# Reshaping a nanobody's interface with a GNAT acetyltransferase

The starting design is a 126-residue nanobody that rests all three of its CDR loops on a GNAT family N-acetyltransferase from Alphaproteobacteria. All structures and binding effects described here are computed, not measured in a laboratory.

Target sequence: MPTLQELRQKVDLELAGGWRVTVAVRENDVVGFVAMKPNEAVLNELFVRPEAIGSGVGQALLAHAKAVMPAGFTLFTRSANARARRFYENAGLIVLRQAAHPRTGEPVTYYRWNAP

Starting nanobody: QVQLQESGGGLVMTGGSLRLSCAVSGRTFSSLNYAWFRQAPGKEREFVSGMFGLSGITYSADSVKDRFTISRDKTKNTVYLQMNSLKPEDTAVYYCAAAESGFSGDIPDPDDYDYWGQGTQVTVSS

The predicted pose of the binder on its target:
């Protein structure tokens, strides 16, 4: 199981205002991270190194996000990213809507996690 | 209107080193995620190394992870790729790319990058 560590000094001050970033570490290597905006109930980014996919790292980071934002949160992913979409749906997130990205016009799918 | 401009390519002998630079303009530097890709003649463009703008966390392809290092200088709005122990198979055009942040579950695929530089040639001779 990975160890989770919050990064406070590496978050860029331009984007500070309520950001929280937690890394997943395994055998002294960073294997993933989650970036959140808890005051807005947003999971902004979740990344797992390709070689660590399927090893529980993503699940651990997502569980951490649920603990940080226990009232629920939203996220979006590229609509074409089938692996990410399956991961979130299997984790209990539901499709909220589909839309175009405001800057690129690219199809994105929004998800919501509702607290039980 | 994000602009990316690579520099630093050239000819180098096997075992040598080069540092590539990518000057970024048109957006706040930390609001984007950056990557280097490369394309050899007759091959598909492939991921080399990436950096998440918010977190500063980096990730590299297995084939280069012990030899190439992505870094940045936020005061100069510049992303770097330090390439050491170069081999002939590293010969390629190297591209700087940037992606909008905020996508959960993204992977380093060229189709996930929204802005591209023009590329800089790296040639590694025997």
């Amino acid at each position: 199981m990975p160890t989770l560590q919050e990064l406070r000094q590496k978050v860029d001050l331009e984007l500070a205002g309520g950001w929280r970033v937690t890394v997943a570490v395994r055998e002294n290597d960073v294997v993933g991270f989650v970036a959140m905006k808890p005051n807005e109930a947003v999971l902004n980014e979740l990344f797992v190194r390709p070689e660590a996919i399927g090893s529980g790292v993503g699940q651990a980071l997502l569980a951490h996000a649920k603990a940080v934002m226990p009232a629920g949160f939203t996220l979006f992913t590229r609509s074409a990213n089938a692996r990410a979409r399956r991961f979130y749906e299997n984790a209990g997130l539901i499709v909220l809507r589909q839309a175009a990205h405001p800057r690129t016009g690219e199809p994105v799918t929004y998800y919501r996690w509702n607290a039980p | 209107q994000v602009q990316l401009q690579e520099s630093g390519g050239g000819l180098v002998m096997t075992g040598g080193s080069l540092r590539l630079s990518c000057a970024v303009s048109g957006r706040t530097f930390s609001s984007l995620n950056y990557a280097w890709f490369r394309q050899a003649p007759g091959k598909e463009r492939e991921f080399v190394s990436g950096m998440f703008g918010l977190s500063g966390i980096t990730y590299s392809a297995d084939s280069v992870k012990d030899r190439f290092t992505i870094s940045r200088d936020k005061t100069k709005n510049t992303v770097y790729l330090q390439m050491n122990s170069l081999k002939p198979e590293d010969t390629a055009v190297y591209y700087c790319a940037a992606a909008e942040s905020g996508f959960s579950g993204d992977i380093p695929d060229p189709d996930d990058y929204d802005y591209w530089g023009q590329g800089t040639q790296v040639t590694v001779s025997s």

Numbering runs sequentially along each chain, without an antibody scheme. CDR1 reaches target D12, E14 and E45, while CDR2 covers a hydrophobic patch around target W19, F33 and F47. CDR3 lies along the target strand carrying F76, T77 and R78, and against the target loop carrying H101, R103 and T104.

## CDR3 and its neighbors

The first design makes three CDR3 mutations: F103→A, D112→N and D114→S. Binder F103 rests against target F76, T77, R78, H101 and V108. Binder D112 forms a salt bridge with target R78, and D114 touches target T104, close to the like-charged E106.

Against the starting design, the predicted advantage goes to the variant. It becomes the reference, the best design so far, on which further mutations are made. Binder A103 forms backbone hydrogen bonds with target N44, F76 and Y88 and nestles against L75. The smaller side chain probably lets the backbone settle closer, and S114 may ease repulsion, though their contributions cannot be separated.

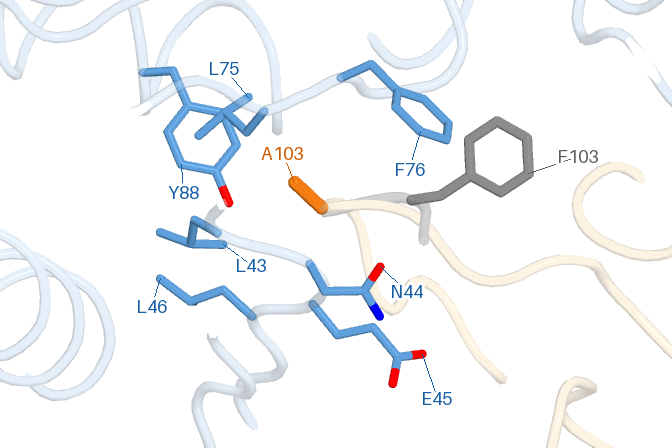
F103→A, with the old side chain gray, the new one orange, and target residues including N44, L75, F76 and Y88 blue. These views use one predicted model apiece and draw its polar contacts as dashes; some don't hold up in repeat predictions, and the text doesn't count them.

Next come N33→R and S55→F. Binder N33 hydrogen-bonds to target E45, while S55 grazes target K10, V21 and F33. As modeled, the pair appears to impair binding severely. The nanobody cannot be placed reliably, so crowding by the larger side chains is only a guess.

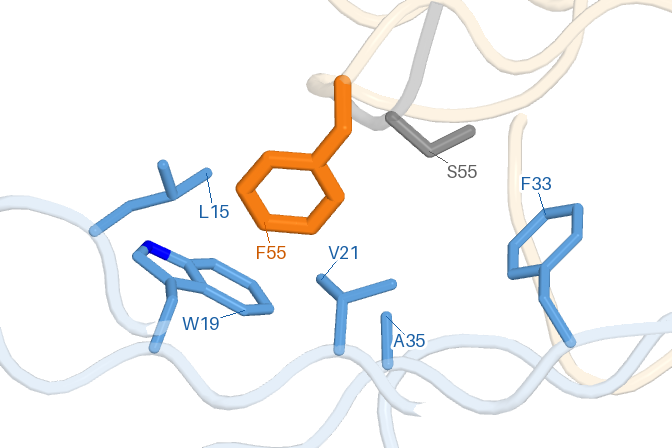
S55→F among target L15, W19, V21, F33 and A35.

E100→R and S114→D alter the charges facing the target loop. Binder E100 lies against that loop and pairs with target R103, and S114 touches target T104. Computationally, this design binds far less favorably than the reference. Binder D114 picks up a salt bridge to target R103, but R100 now meets that same arginine, likely replacing attraction with repulsion.

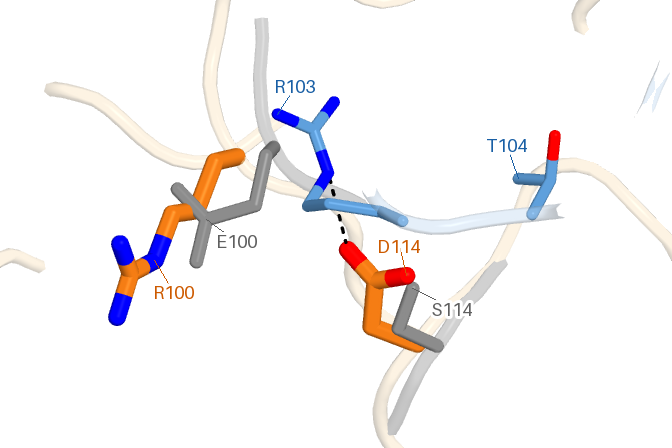
E100→R and S114→D beside target R103 and T104, with the old binder laid onto the new pose.

Another design combines N33→S, S114→I and Y115→F. Binder N33 bonds to target E45, S114 meets target T104, and Y115 brushes target R103 and T104. This form is predicted to grip less tightly. Binder I114 and F115 both lean on target T104, but the shorter S33 loses its hydrogen bond and other CDR1 contacts fall away, which may outweigh the added packing.

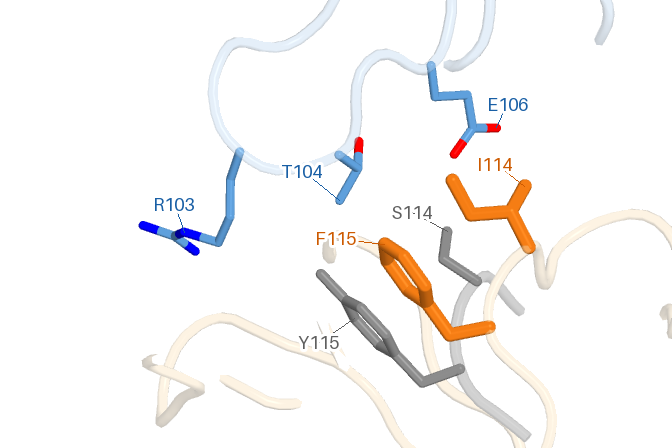
S114→I and Y115→F near target R103, T104 and E106.

D109→S and Y115→D move a negative charge along CDR3. Binder D109 holds a salt bridge with target R78, whereas Y115 only skims the target loop. The predicted verdict is weaker binding than the reference. Neither new residue keeps a steady contact, and the missing salt bridge is a plausible cost.

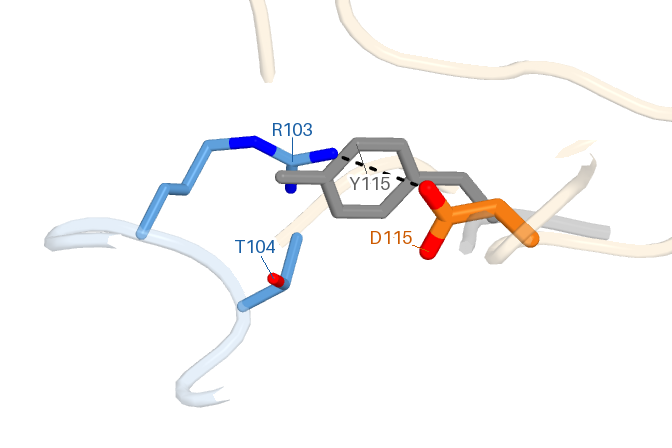
Y115→D with target R103 and T104.

## Across CDR2 and CDR3

T58→S and S104→R change a residue lightly touching target R49 and one hydrogen-bonded to target N81, respectively. In the predicted comparison, the reference has the advantage. Binder S58 gains a backbone hydrogen bond to target R49, but R104 makes only glancing contacts, and A103 loses its bonds to target N44 and Y88. The long arginine may unseat its neighbor.

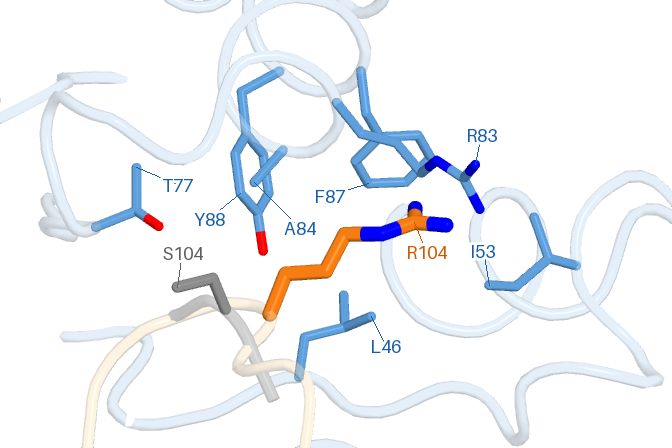
S104→R amid target L46, T77, R83, A84 and Y88.

Y59→D comes with Y115→R. Binder Y59 lies against target F47, R49 and P50, while Y115 sits at the fringe of the target loop. Modeling suggests that the pair greatly impairs binding. Binder D59 scarcely reaches target R49, and R115 finds no lasting partner. A short, charged side chain is probably a poor substitute for a ring on this surface.

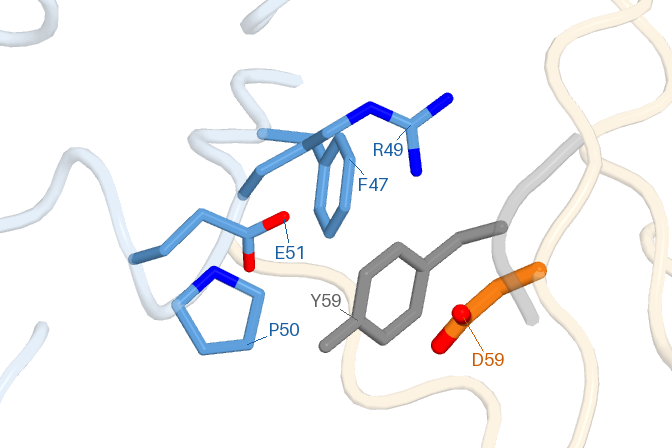
Y59→D beside target F47, R49, P50 and E51.

S55→Q, T58→E and D106→Y each replace a light contact: S55 with target K10, V21 and F33, T58 with target R49, and D106 with target R78 and N81. Computed binding compares very unfavorably with the reference. No dependable pose emerges, so contacts cannot explain the drop.

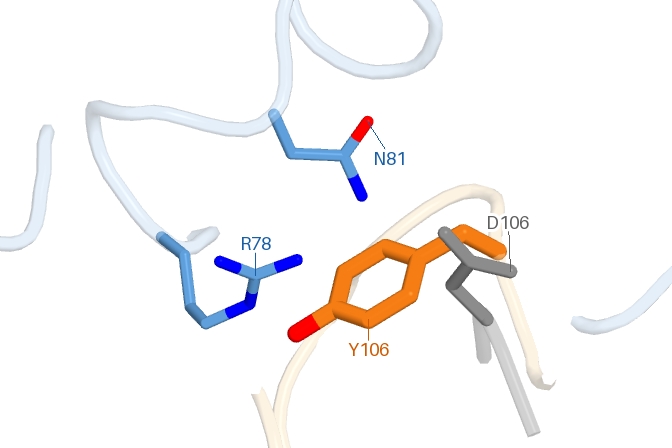
D106→Y near target R78 and N81, with the variant laid onto the earlier design's pose.

The next design carries S55→M, N112→Y and Y115→N. The old residues make only faint contacts, around target V21, R78 and T104 respectively. This form is expected to hold the target far less tightly. Binder M55 does settle against target V21, but Y112 and N115 offer little, and binder S30 and K74 let go of target D12. Extra bulk may nudge that edge of the interface away.

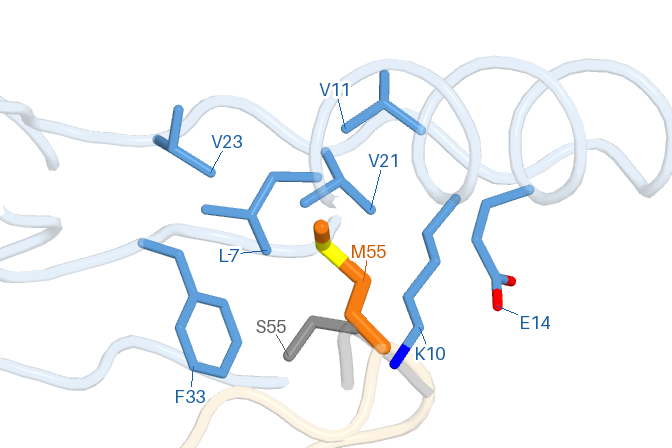
S55→M among target L7, K10, V21, V23 and F33.

L54→D, S101→H and S114→R span both loops. Binder L54 nestles among target V11, L15 and W19, S101 touches target E45, and S114 touches target T104. The prediction calls binding greatly weakened, with no trustworthy pose. Putting aspartate into a hydrophobic patch is one suspect, but any of the three mutations could contribute.

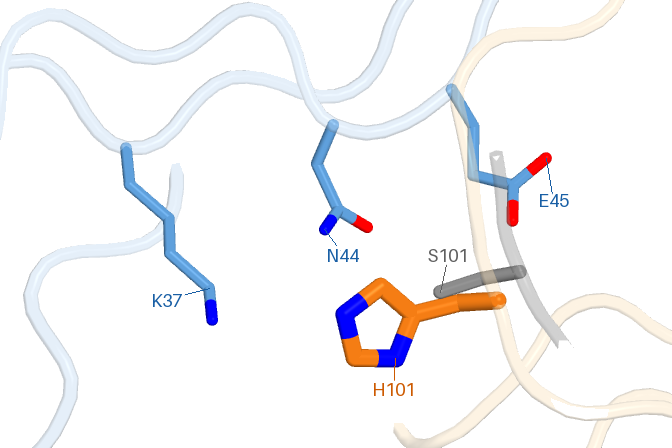
S101→H next to target K37, N44 and E45.

S55→T and S101→P replace the serine grazing target K10, V21 and F33 and the serine resting on target E45. Here the predicted advantage lies with the variant, which becomes the reference. Binder T55 packs against target V21 and F33, and P101 keeps the contact with target E45. Threonine's extra methyl group may fill a small gap, while proline may stiffen CDR3 in a useful shape.

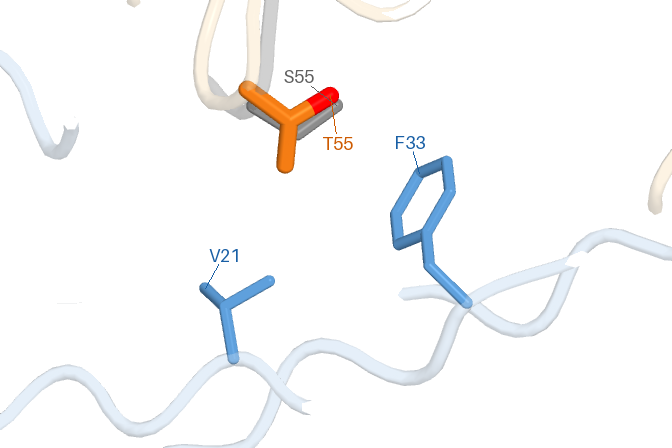
S55→T beside target V21 and F33.

## The target's strands and their surroundings

R27→G and S30→G in CDR1 accompany A103→S. Binder R27 leans on target R103 despite their like charges, S30 now has no steady contact, and A103 sits against target L75 and Y88. Computationally, this design binds less well than the reference. Neither glycine holds the target, and binder S103 keeps most of alanine's contacts but loses the backbone bond to target N44. Either loop could be responsible.

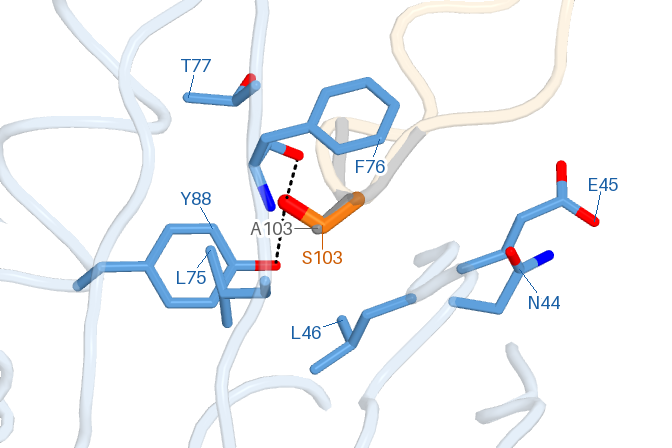
A103→S among target N44, L75, F76 and Y88.

F52→I is paired with D106→H. Binder F52 presses on target F33 and F47, and D106 hardly touches target N81. This form has a much looser predicted grip. Binder I52 still meets both rings and H106 reaches target I53 and R83, but binder T55, A103 and I107 each lose contact with a partner. The mutations seem to disturb the fit beyond their own sites.

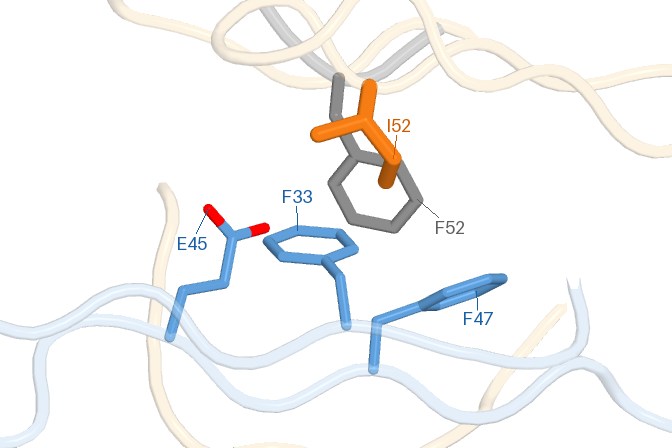
F52→I with target F33, E45 and F47.

G102→N and G105→S add side chains to CDR3. Binder G102 skims target N44, E45, L46 and F76, and G105 skims target L46 and F47. The predicted verdict is improved binding, making this the reference. Binder N102 rests on target F76 and T77, while S105 hydrogen-bonds to target E45, pairs backbones with L46 and touches F47. Both mutations plausibly fill spare room and reduce the loop's flexibility.

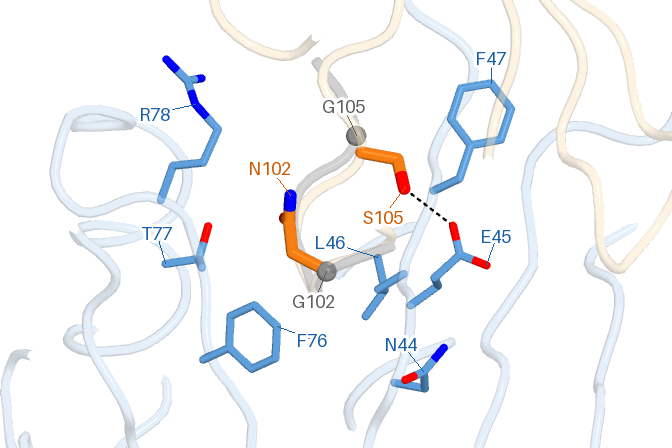
G102→N and G105→S among target E45, L46, F47, F76 and T77.

N33→R, L54→Q and E100→W touch every CDR. Binder N33 bonds to target E45, L54 now contacts target K10, E14 and W19, and E100 pairs with target R103. Predicted binding favors the reference over this variant. Binder R33 forms a salt bridge with target E45, but Q54 leaves target W19 for D12 and L15, and W100 touches the target loop without a salt bridge. The losses apparently exceed the gains.

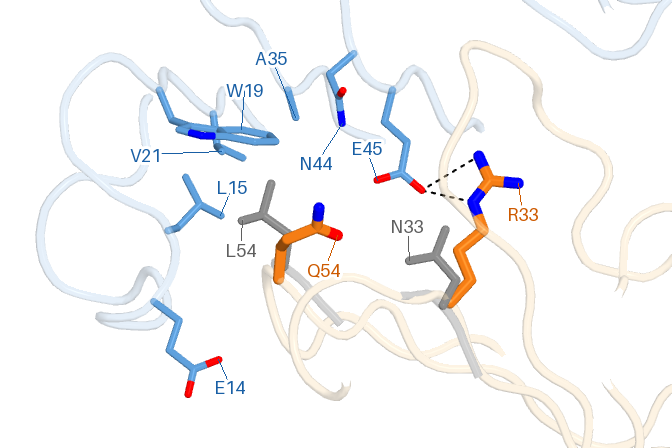
L54→Q and N33→R near target E14, L15, W19 and E45.

N102→G, A103→F and N112→D restore three starting residues. Binder N102 rests on target F76 and T77, A103 bonds to target N44, F76 and Y88, and N112 brushes target R78. In the model, the combination sharply impairs binding. Binder D112 regains its salt bridge, but the pose shifts, F103 lodges by target R83, A84 and F87, and binder E100 and S105 lose polar contacts. This fits the idea that the close-seated loop has little room for phenylalanine.

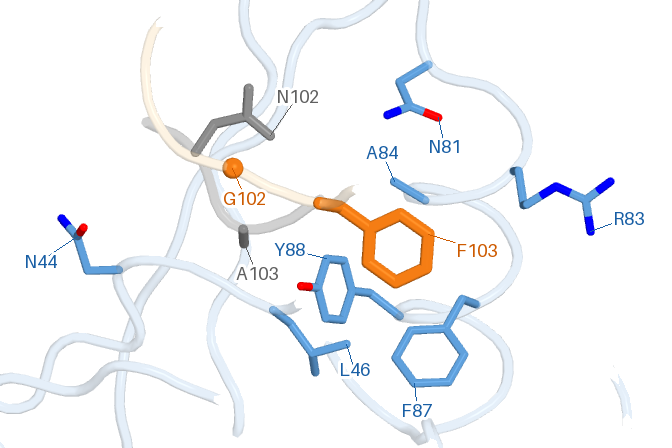
A103→F and N102→G with target L46, R83, A84, F87 and Y88.

## The whole interface

The best design overall is the one produced by adding G102→N and G105→S. It also inherits F103→A, D112→N, D114→S, S55→T and S101→P. It is predicted to bind far better than the starting design, and its interface is modeled with confidence.

Final nanobody: QVQLQESGGGLVMTGGSLRLSCAVSGRTFSSLNYAWFRQAPGKEREFVSGMFGLTGITYSADSVKDRFTISRDKTKNTVYLQMNSLKPEDTAVYYCAAAEPNASSDIPDPDNYSYWGQGTQVTVSS

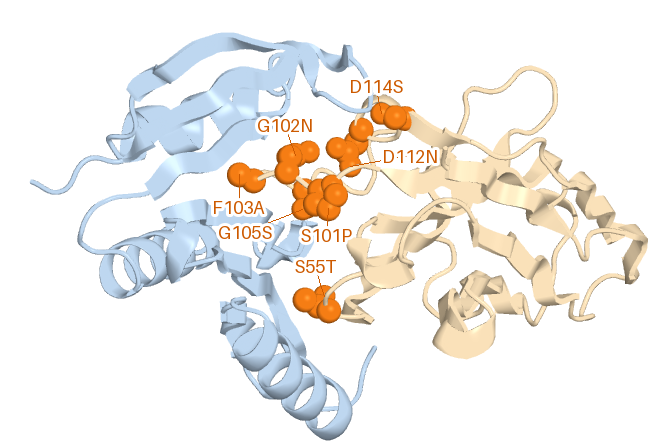
The final complex, with the target pale blue, the binder pale orange, and side chains that differ from the start as orange spheres.

Because mutations always come in groups here, preferences at single positions are inferences. The predictions favor a compact CDR3 seated against the target's strands: proline at binder position 101, asparagine at 102, alanine at 103, and serines at 104 and 105. Much of its hydrogen bonding comes from the backbone, which modest side chains appear to bring within reach.

In CDR2, they favor aromatic F52 and Y59, hydrophobic L54, and a small threonine at 55, together covering the surface around target W19, F33, F47 and P50. They also favor keeping binder N33 opposite target E45, and the acidic binder residues E100 and D109 opposite target R103 and R78, respectively.

Designs fare worse in prediction when they put bulky side chains at binder positions 55, 103, 104 or 106, place aspartate at 54 or 59, or remove the acids at 100 and 109.